A protein surface that interleaves nonpolar side chains with acidic and basic ones poses a chemical problem: a binder must cover the former without stripping water from charges it cannot pair. The site considered here is such a surface, built mostly of β-strands, on a Tat pathway signal sequence domain protein from Rhizobiaceae. The binder is an antibody Fv. All structures and binding effects below are model predictions, not experimental findings.

Target sequence, possibly a single domain: MTYFSRFAFAACVALVTAGAARAQDAAAPAGLSIELNEIAPSEKGCKLTFVAGNALAHSLSKVSFEFVLFDQKGLVERMAVLDFRDLPAGKTKVRQFDLPGTKCEAVKSLLINDAPTCVGEGVDKSACMTDLKTGSKSAVELKG

Starting Fv: VH: EVQLVESGGGLVQPGGSLRLSCAASEFTISSSWMSWVRQAPGKGLEWVSVIYSGGITLYADSVKGRFTISRDSSKNTLYLQMNSLRAEDTAVYYCARDYTINVLGYWGQGTLVTVSS VL: DIQMTQPPSPLFASVGDRVTITCRASQSIGDELAWYQQKPGKAPKLLIYKISDLQSGVPSRFSGSGSETEFTLTISSLQPDDFATYYCQQQYGRHWTFGQGTKVEIK

Here is the predicted structure of the unmutated complex.
């Protein structure tokens, strides 16, 4: 009976309405995603390319992140606030930044330490850091 | 207008301690990069310490291990705890705001610290 | 640490003169160079950031130029209000440093 009831209740292989609702809630930690897609030398410094996604229910009209650059000894070398501008809900944006005077090979890793600007209708100030996902497709790690 | 008001300076003996305060108005202190900069009598400017918006701190080598920068968001106030004070720490101490564009755009009027036996 | 070197003080000038103050960094600092003005008994005041960008409210007679390690603050026609000490500063490295200052005095 229990075995059949679970099987019958799970007959919607599509994760039953309650299960689907639970799975959607559990499978979608609502947050931002920031991926370091490329770090490459530029004419006067080091160019960073990010892919930014917004899985929040609300659009962001302004978001900026405080980045920490660590040198090869693991020391804080440089701090920068990078303006990711708007991130509409459910959208993915590419953002590029040039850091004049920075040599890319001197950067061991990056950290997103804070979101000094996090603005959107219905958006709590902490939303840009809460459940933030970070990643990198480069040799330089991005932590958050 | 942004205003920064330092307080807590005074006369202290070598080896002593002081805590400087900087009360901020018209902006949220934790949304900015905040610095202490000092100027010995008749001398130039020397950067002392910074606290970034996310709470990371850096110090000049001359004060590292002796000075601690901190903030209290509920009071919108920046602090500099100065321990093991030396005669060469005698200076006017300015609190300064960087609106996260890598420039000290707003300065307080300073508070004098004198370290003398 | 990145050393910032300014020419010896004082620099004597008259009202109406074109005044040029130089600043040299011990290594490349990109564009992270600012200029400050300070009068006796007062806090420093930001004039220029990112080498050449004028802070709001700063007169257009002030300009900045340079790149990499060599930077210049220029006052195109010196006014009585411009007699002060001028500091360059870098925020490129983890330790921020100022030049020793250049005092502009009446000739």
């Amino acid at each position: 009976m229990t075995y059949f009831s679970r099987f019958a209740f799970a007959a919607c292989v599509a994760l039953v309405t309650a299960g689907a609702a639970r799975a959607q809630d559990a499978a979608a930690p609502a947050g931002l995603s920031i991926e370091l897609n490329e770090i490459a030398p530029s004419e006067k410094g080091c160019k960073l390319t990010f892919v930014a996604g917004n899985a929040l229910a609300h659009s962001l009209s302004k978001v900026s992140f405080e980045f920490v650059l660590f040198d090869q000894k693991g020391l804080v070398e440089r701090m920068a606030v990078l303006d990711f501008r708007d991130l509409p809900a459910g959208k993915t944006k590419v953002r590029q930044f040039d850091l004049p005077g920075t040599k890319c090979e001197a950067v061991k890793s990056l950290l997103i330490n804070d979101a000094p600007t996090c603005v959107g209708e219905g958006v709590d100030k902490s939303a840009c850091m809460t459940d933030l996902k970070t990643g990198s497709k480069s040799a330089v790690e991005l932590k958050g | 207008e942004v205003q920064l008001v330092e307080s807590g300076g005074g006369l202290v003996q070598p080896g002593g301690s002081l805590r400087l305060s900087c009360a901020a108005s018209e902006f949220t202190i934790s949304s900015s990069w905040m610095s202490w900069v000092r100027q010995a009598p008749g001398k130039g400017l020397e950067w002392v310490s910074v606290i970034y918006s996310g709470g990371i701190t850096l110090y000049a080598d001359s004060v590292k291990g002796r000075f601690t920068i901190s903030r209290d968001s509920s009071k919108n106030t920046l602090y500099l705890q100065m321990n093991s004070l030396r005669a060469e720490d005698t200076a006017v101490y300015y609190c300064a705001r960087d609106y996260t564009i890598n420039v000290l755009g707003y300065w307080g009027q300073g508070t004098l610290v004198t370290v003398s036996s | 640490d990145i050393q910032m070197t300014q020419p010896p003080s004082p620099l004597f000038a008259s009202v109406g003169d074109r005044v040029t103050i130089t600043c040299r960094a011990s290594q490349s600092i990109g564009d992270e160079l600012a200029w400050y003005q300070q009068k006796p008994g007062k806090a420093p005041k930001l004039l220029i950031y990112k080498i050449s960008d004028l802070q709001s409210g700063v007169p257009s007679r002030f300009s900045g130029s340079g790149s990499e390690t060599e930077f210049t603050l220029t006052i195109s026609s010196l006014q009585p209000d411009d007699f002060a000490t001028y500091y360059c500063q870098q925020q490129y490295g983890r330790h921020w440093t100022f030049g020793q200052g250049t005092k502009v005095e009446i000739k």

The prefixes H: and L: mark the binder's heavy and light chains, and unprefixed residues belong to the target. Numbering is sequential along each chain and follows no antibody scheme. Each step is compared with the working design, the best so far. Initially this is the starting Fv, which cannot be placed reliably on the target.

## Step 1: H:I56M

The H:I56M variant, altered in CDR-H2, is predicted to bind about as strongly as the working design. Methionine replaces a β-branched side chain with a longer, more flexible one, but neither complex is defined well enough to assign contacts. The substitution is not retained.

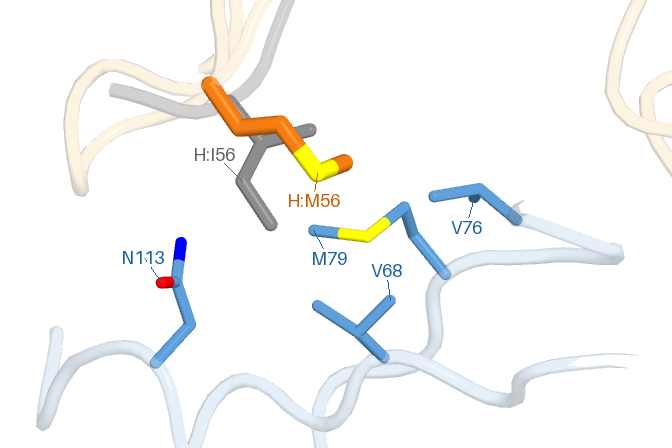
H:I56M near Val68, Val76, Met79 and Asn113, with the old side chain in gray, the new one in orange and target residues in blue. These views use one predicted model apiece and draw its polar contacts as dashes; the discussion ignores those that don't recur across predictions.

## Step 2: H:L58W

The computed effect of H:L58W, also in CDR-H2, is unfavorable for binding. The binding mode is uncertain with either leucine or the much larger tryptophan, so no particular contact explains the decline. H:Leu58 stays.

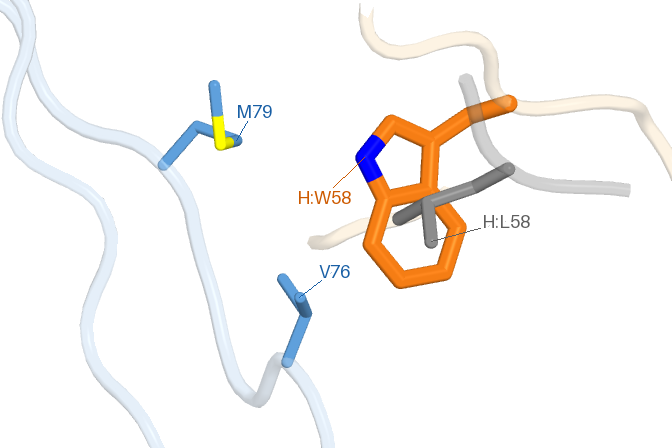
H:L58W shown with target Val76 and Met79.

## Step 3: H-chain unchanged, L:E32D

With L:E32D applied in CDR-L1, predicted binding is enhanced. A well-defined complex now emerges, in which L:Asp32 forms a salt bridge with Arg78. Aspartate keeps the charge of glutamate on a side chain one methylene shorter, which plausibly holds the carboxylate at a better distance and with less freedom. The variant becomes the working design.

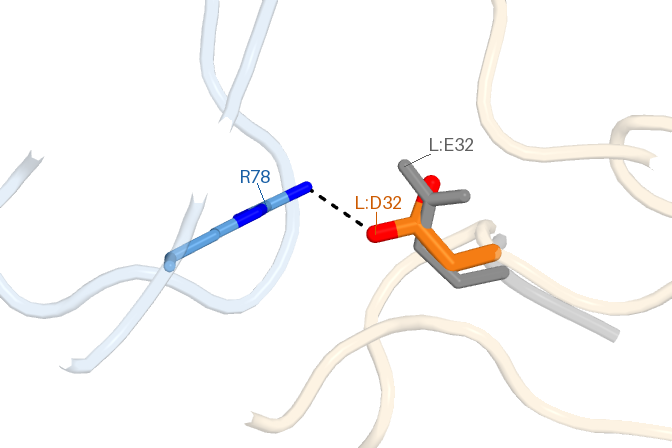
L:E32D shown with target Arg78.

## Step 4: H:I56M

Tested in the presence of L:Asp32, the H:I56M variant is expected to bind far less strongly than the working design. H:Ile56 rests against Asn113, whereas with methionine the Fv no longer has a dependable placement. In this background, the compact isoleucine may help steady the loop, and it is kept.

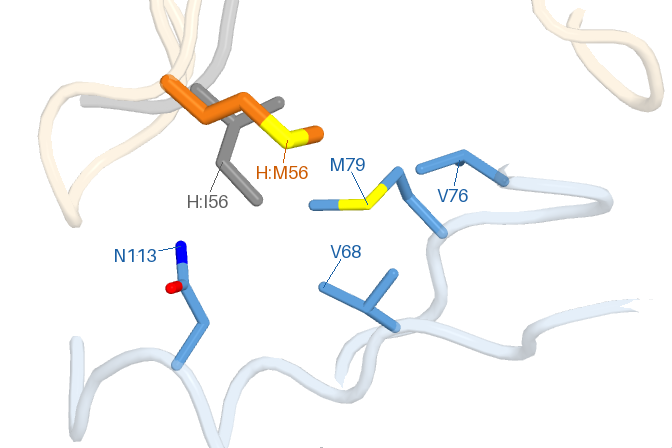
H:I56M shown with target Val68, Val76, Met79 and Asn113.

## Step 5: L:D32N

L:D32N has a strongly unfavorable effect on modelled binding. Asparagine is nearly the same size as aspartate but is neutral, so it cannot form the salt bridge to Arg78, and the complex becomes ill-defined. Together with step 3, this suggests that the position needs both a negative charge and a short reach. L:Asp32 stays.

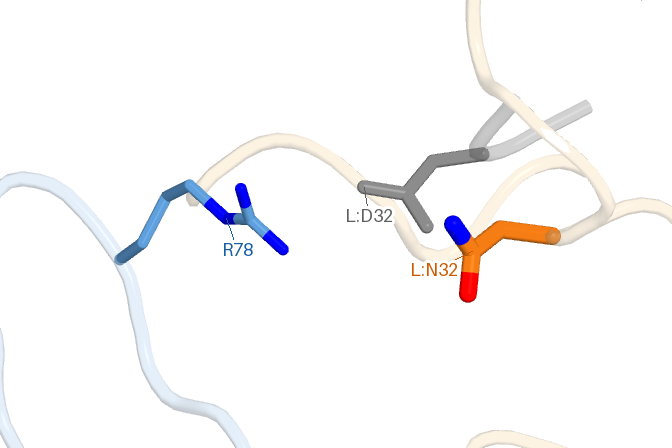
L:D32N shown with target Arg78.

## Step 6: H:L58F

With H:L58F applied, binding is predicted to improve. H:Leu58 has no persistent contact with the target, while the phenyl ring reaches Val76 in a target loop. This added nonpolar contact apparently outweighs the accompanying loss of a salt bridge between L:Arg94 and Glu77. Tryptophan in step 2 may have been too bulky, although it was tested in a different, poorly defined complex. H:Phe58 is carried forward.

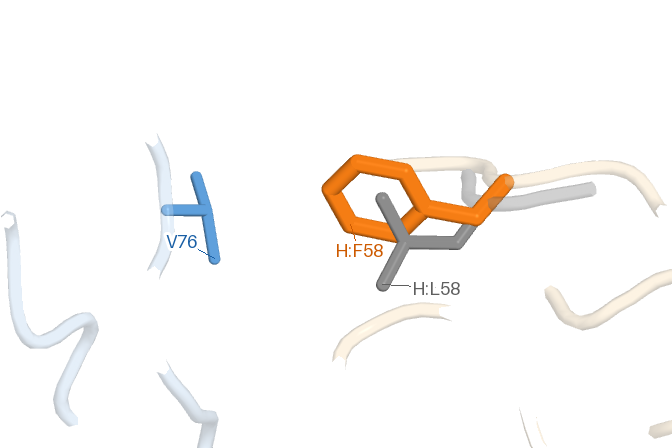
H:L58F shown with target Val76.

## Step 7: H:W33L

The H:W33L variant, altered in CDR-H1, is computed to bind much more weakly than the working design. H:Trp33 hydrogen-bonds to Glu66 and lies across the strand residues Met79, Ala80 and Val81. Leucine offers neither the indole NH nor the broad flat face, which probably explains why no clear binding mode survives. Tryptophan is retained.

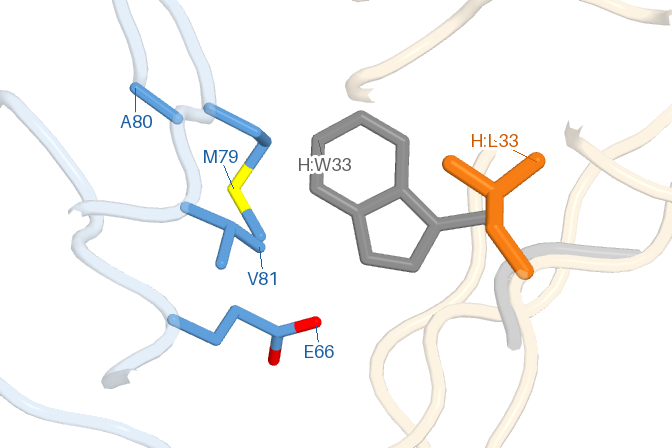
H:W33L, with the variant superposed on the earlier design's pose, shown with target Glu66, Met79, Ala80 and Val81.

## Step 8: H:I56M

In the design containing H:Phe58, the predicted effect of H:I56M is favorable. Isoleucine contacts Met79 and Asn113; methionine keeps Met79 and exchanges the polar Asn113 for the nonpolar Val68, a better chemical match.

The same substitution was neutral in step 1 and strongly unfavorable in step 4. Only H:L58F separates the present background from that of step 4, so the nearby ring may support an arrangement in which methionine fits. H:Met56 joins the working design.

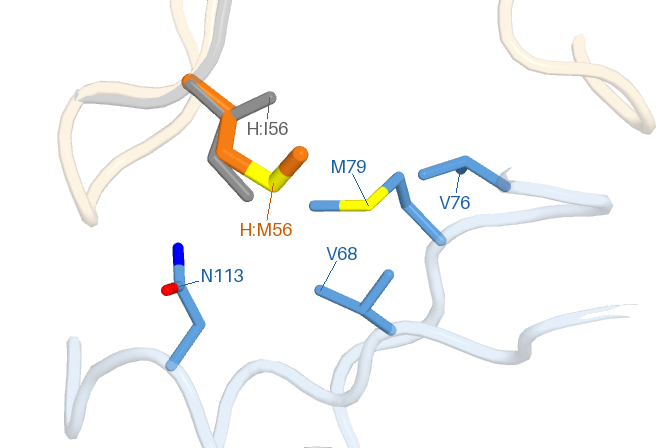
H:I56M shown with target Val68, Val76, Met79 and Asn113.

## Step 9: H:Y52D

With H:Y52D applied in CDR-H2, expected binding is sharply reduced. The H:Tyr52 ring sits against Met79, and with aspartate the position of the Fv becomes uncertain. Losing the aromatic surface is a likely cause, perhaps compounded by a new negative charge in the vicinity of Glu66. The substitution is discarded.

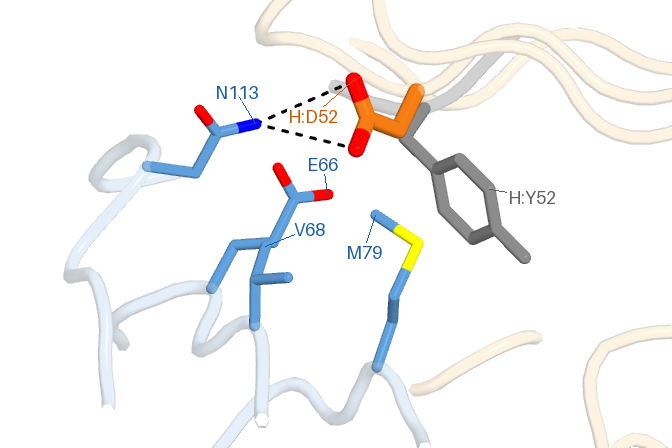
H:Y52D shown with target Glu66, Val68, Met79 and Asn113.

## Step 10: H:S53M

The H:S53M variant is predicted to bind far less strongly than the working design. H:Ser53, in CDR-H2, hydrogen-bonds to Glu66 through its backbone and to both Glu66 and Asp114 through its hydroxyl. Methionine cannot donate the side-chain bonds and probably crowds this acidic pair, and the variant yields no reliable complex. Serine stays.

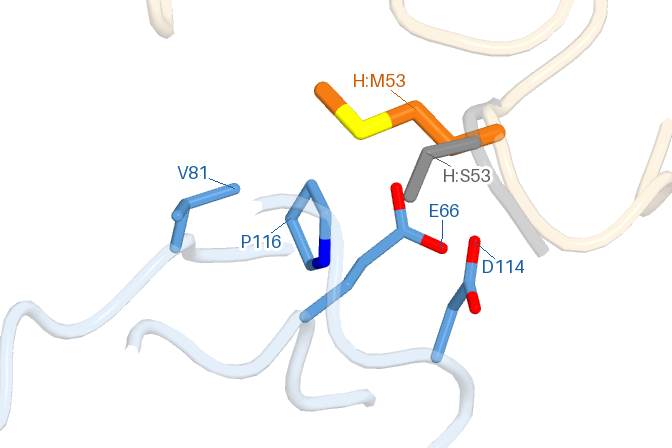
H:S53M shown with target Glu66, Val81, Asp114 and Pro116.

## Step 11: H:L104D

H:L104D, in CDR-H3, has a favorable computed effect on binding. Neither leucine nor aspartate makes a lasting contact with the target. Elsewhere, L:Tyr92 gains a hydrogen bond to Glu77, while L:Arg94 loses one to the backbone of Val76. The benefit may be indirect, through loop conformation or the pairing of the two chains, but the contacts do not settle this. H:Asp104 is carried forward.

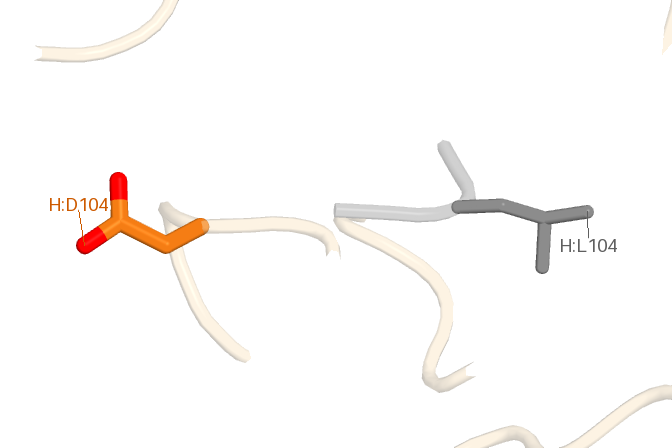
H:L104D, with the old binder superposed on the new pose and no target residue close enough to be drawn.

## Step 12: H:I101D

With H:I101D applied in CDR-H3, modelled binding is roughly maintained. H:Ile101 contacts Val81 and Pro116, whereas aspartate only grazes Val81. L:Arg94 regains its hydrogen bond to the Val76 backbone, and L:Tyr92 loses one to the Gly101 backbone. The isoleucine's packing thus seems dispensable, or is offset by the rearrangement. With no clear gain, the working design is unchanged.

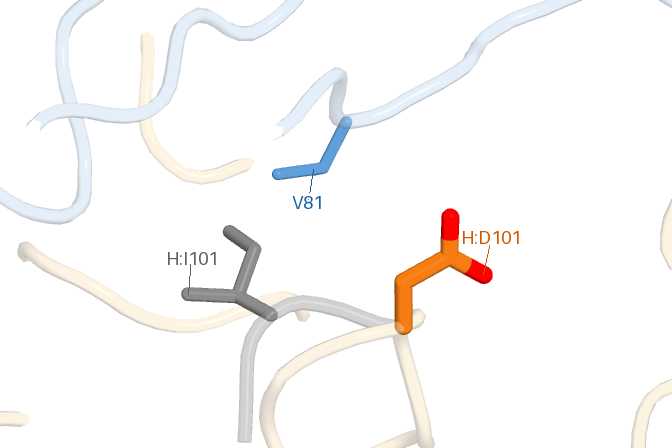
H:I101D, with the old binder superposed on the new pose, shown with target Val81.

## Step 13: H:Y52R

The H:Y52R variant is expected to bind much less strongly than the working design. Arginine gives up the tyrosine's contact with Met79 and finds no stable partner. The Fv shifts on the target, and L:Tyr92 loses its hydrogen bond to the Gly101 backbone. Since both charges fare badly here, the common cause is probably the loss of an uncharged ring against methionine. H:Tyr52 is kept.

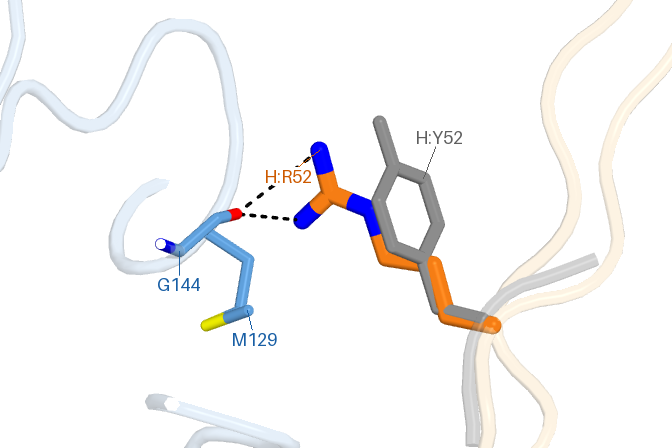
H:Y52R, with the old binder superposed on the new pose, shown with target Met129 and Gly144.

## Step 14: H:G54A

The predicted effect of H:G54A, in CDR-H2, is strongly unfavorable. H:Gly54 donates a backbone hydrogen bond to Glu66; alanine loses that bond and instead contacts Asn113 and Asp114. The added methyl group may displace the loop or disfavor a backbone conformation that suits glycine, and these polar neighbors offer it little in return. Glycine is retained.

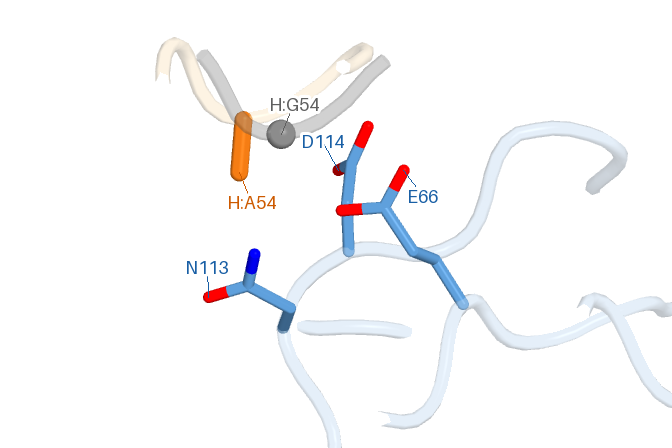
H:G54A shown with target Glu66, Asn113 and Asp114.

## The resulting design

The best design overall is the one from step 11, carrying L:E32D, H:L58F, H:I56M and H:L104D. It is predicted to bind far better than the starting Fv, and its interface is modelled with confidence.

Final Fv: VH: EVQLVESGGGLVQPGGSLRLSCAASEFTISSSWMSWVRQAPGKGLEWVSVIYSGGMTFYADSVKGRFTISRDSSKNTLYLQMNSLRAEDTAVYYCARDYTINVDGYWGQGTLVTVSS VL: DIQMTQPPSPLFASVGDRVTITCRASQSIGDDLAWYQQKPGKAPKLLIYKISDLQSGVPSRFSGSGSETEFTLTISSLQPDDFATYYCQQQYGRHWTFGQGTKVEIK

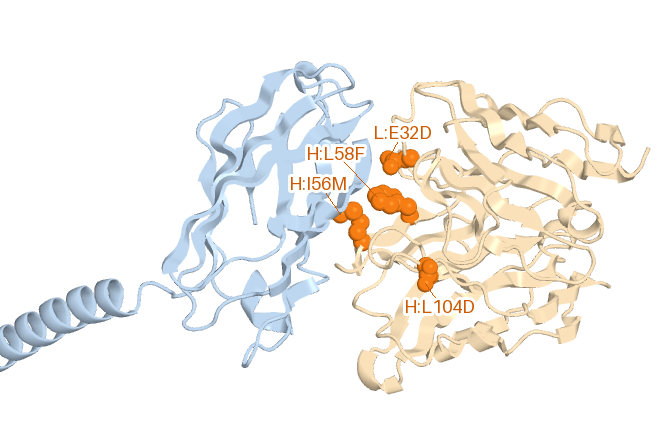
The final complex, with the target in pale blue, the binder in pale orange and side chains that differ from the start as orange spheres.

## What the predictions favor

At the acidic pair Glu66 and Asp114, the predictions favor closely fitted hydrogen-bond donors: the H:Trp33 indole, the H:Ser53 hydroxyl and the backbone of H:Ser53 and H:Gly54. Positions 53 and 54 are best kept small.

Over the nonpolar patch, they favor H:Trp33 across Met79, Ala80 and Val81, H:Tyr52 against Met79, and H:Phe58 against Val76. H:Met56 covers Val68, Val76 and Met79 in the final complex, but helps only once H:Phe58 is present. H:Thr100 and H:Ile101 add contacts with Val81, although position 101 tolerates aspartate.

At Arg78, the preferred partner is the short carboxylate of L:Asp32. Beside it, L:Tyr92 lies against Arg78 and hydrogen-bonds to Glu77 and the Gly101 backbone, though it was never itself substituted. H:Asp104 is favored without contacting the target.

The changes to avoid are lengthening or neutralizing L:Asp32, replacing H:Trp33 with a smaller aliphatic residue, putting either charge in place of H:Tyr52, and adding bulk at H:Ser53 or H:Gly54.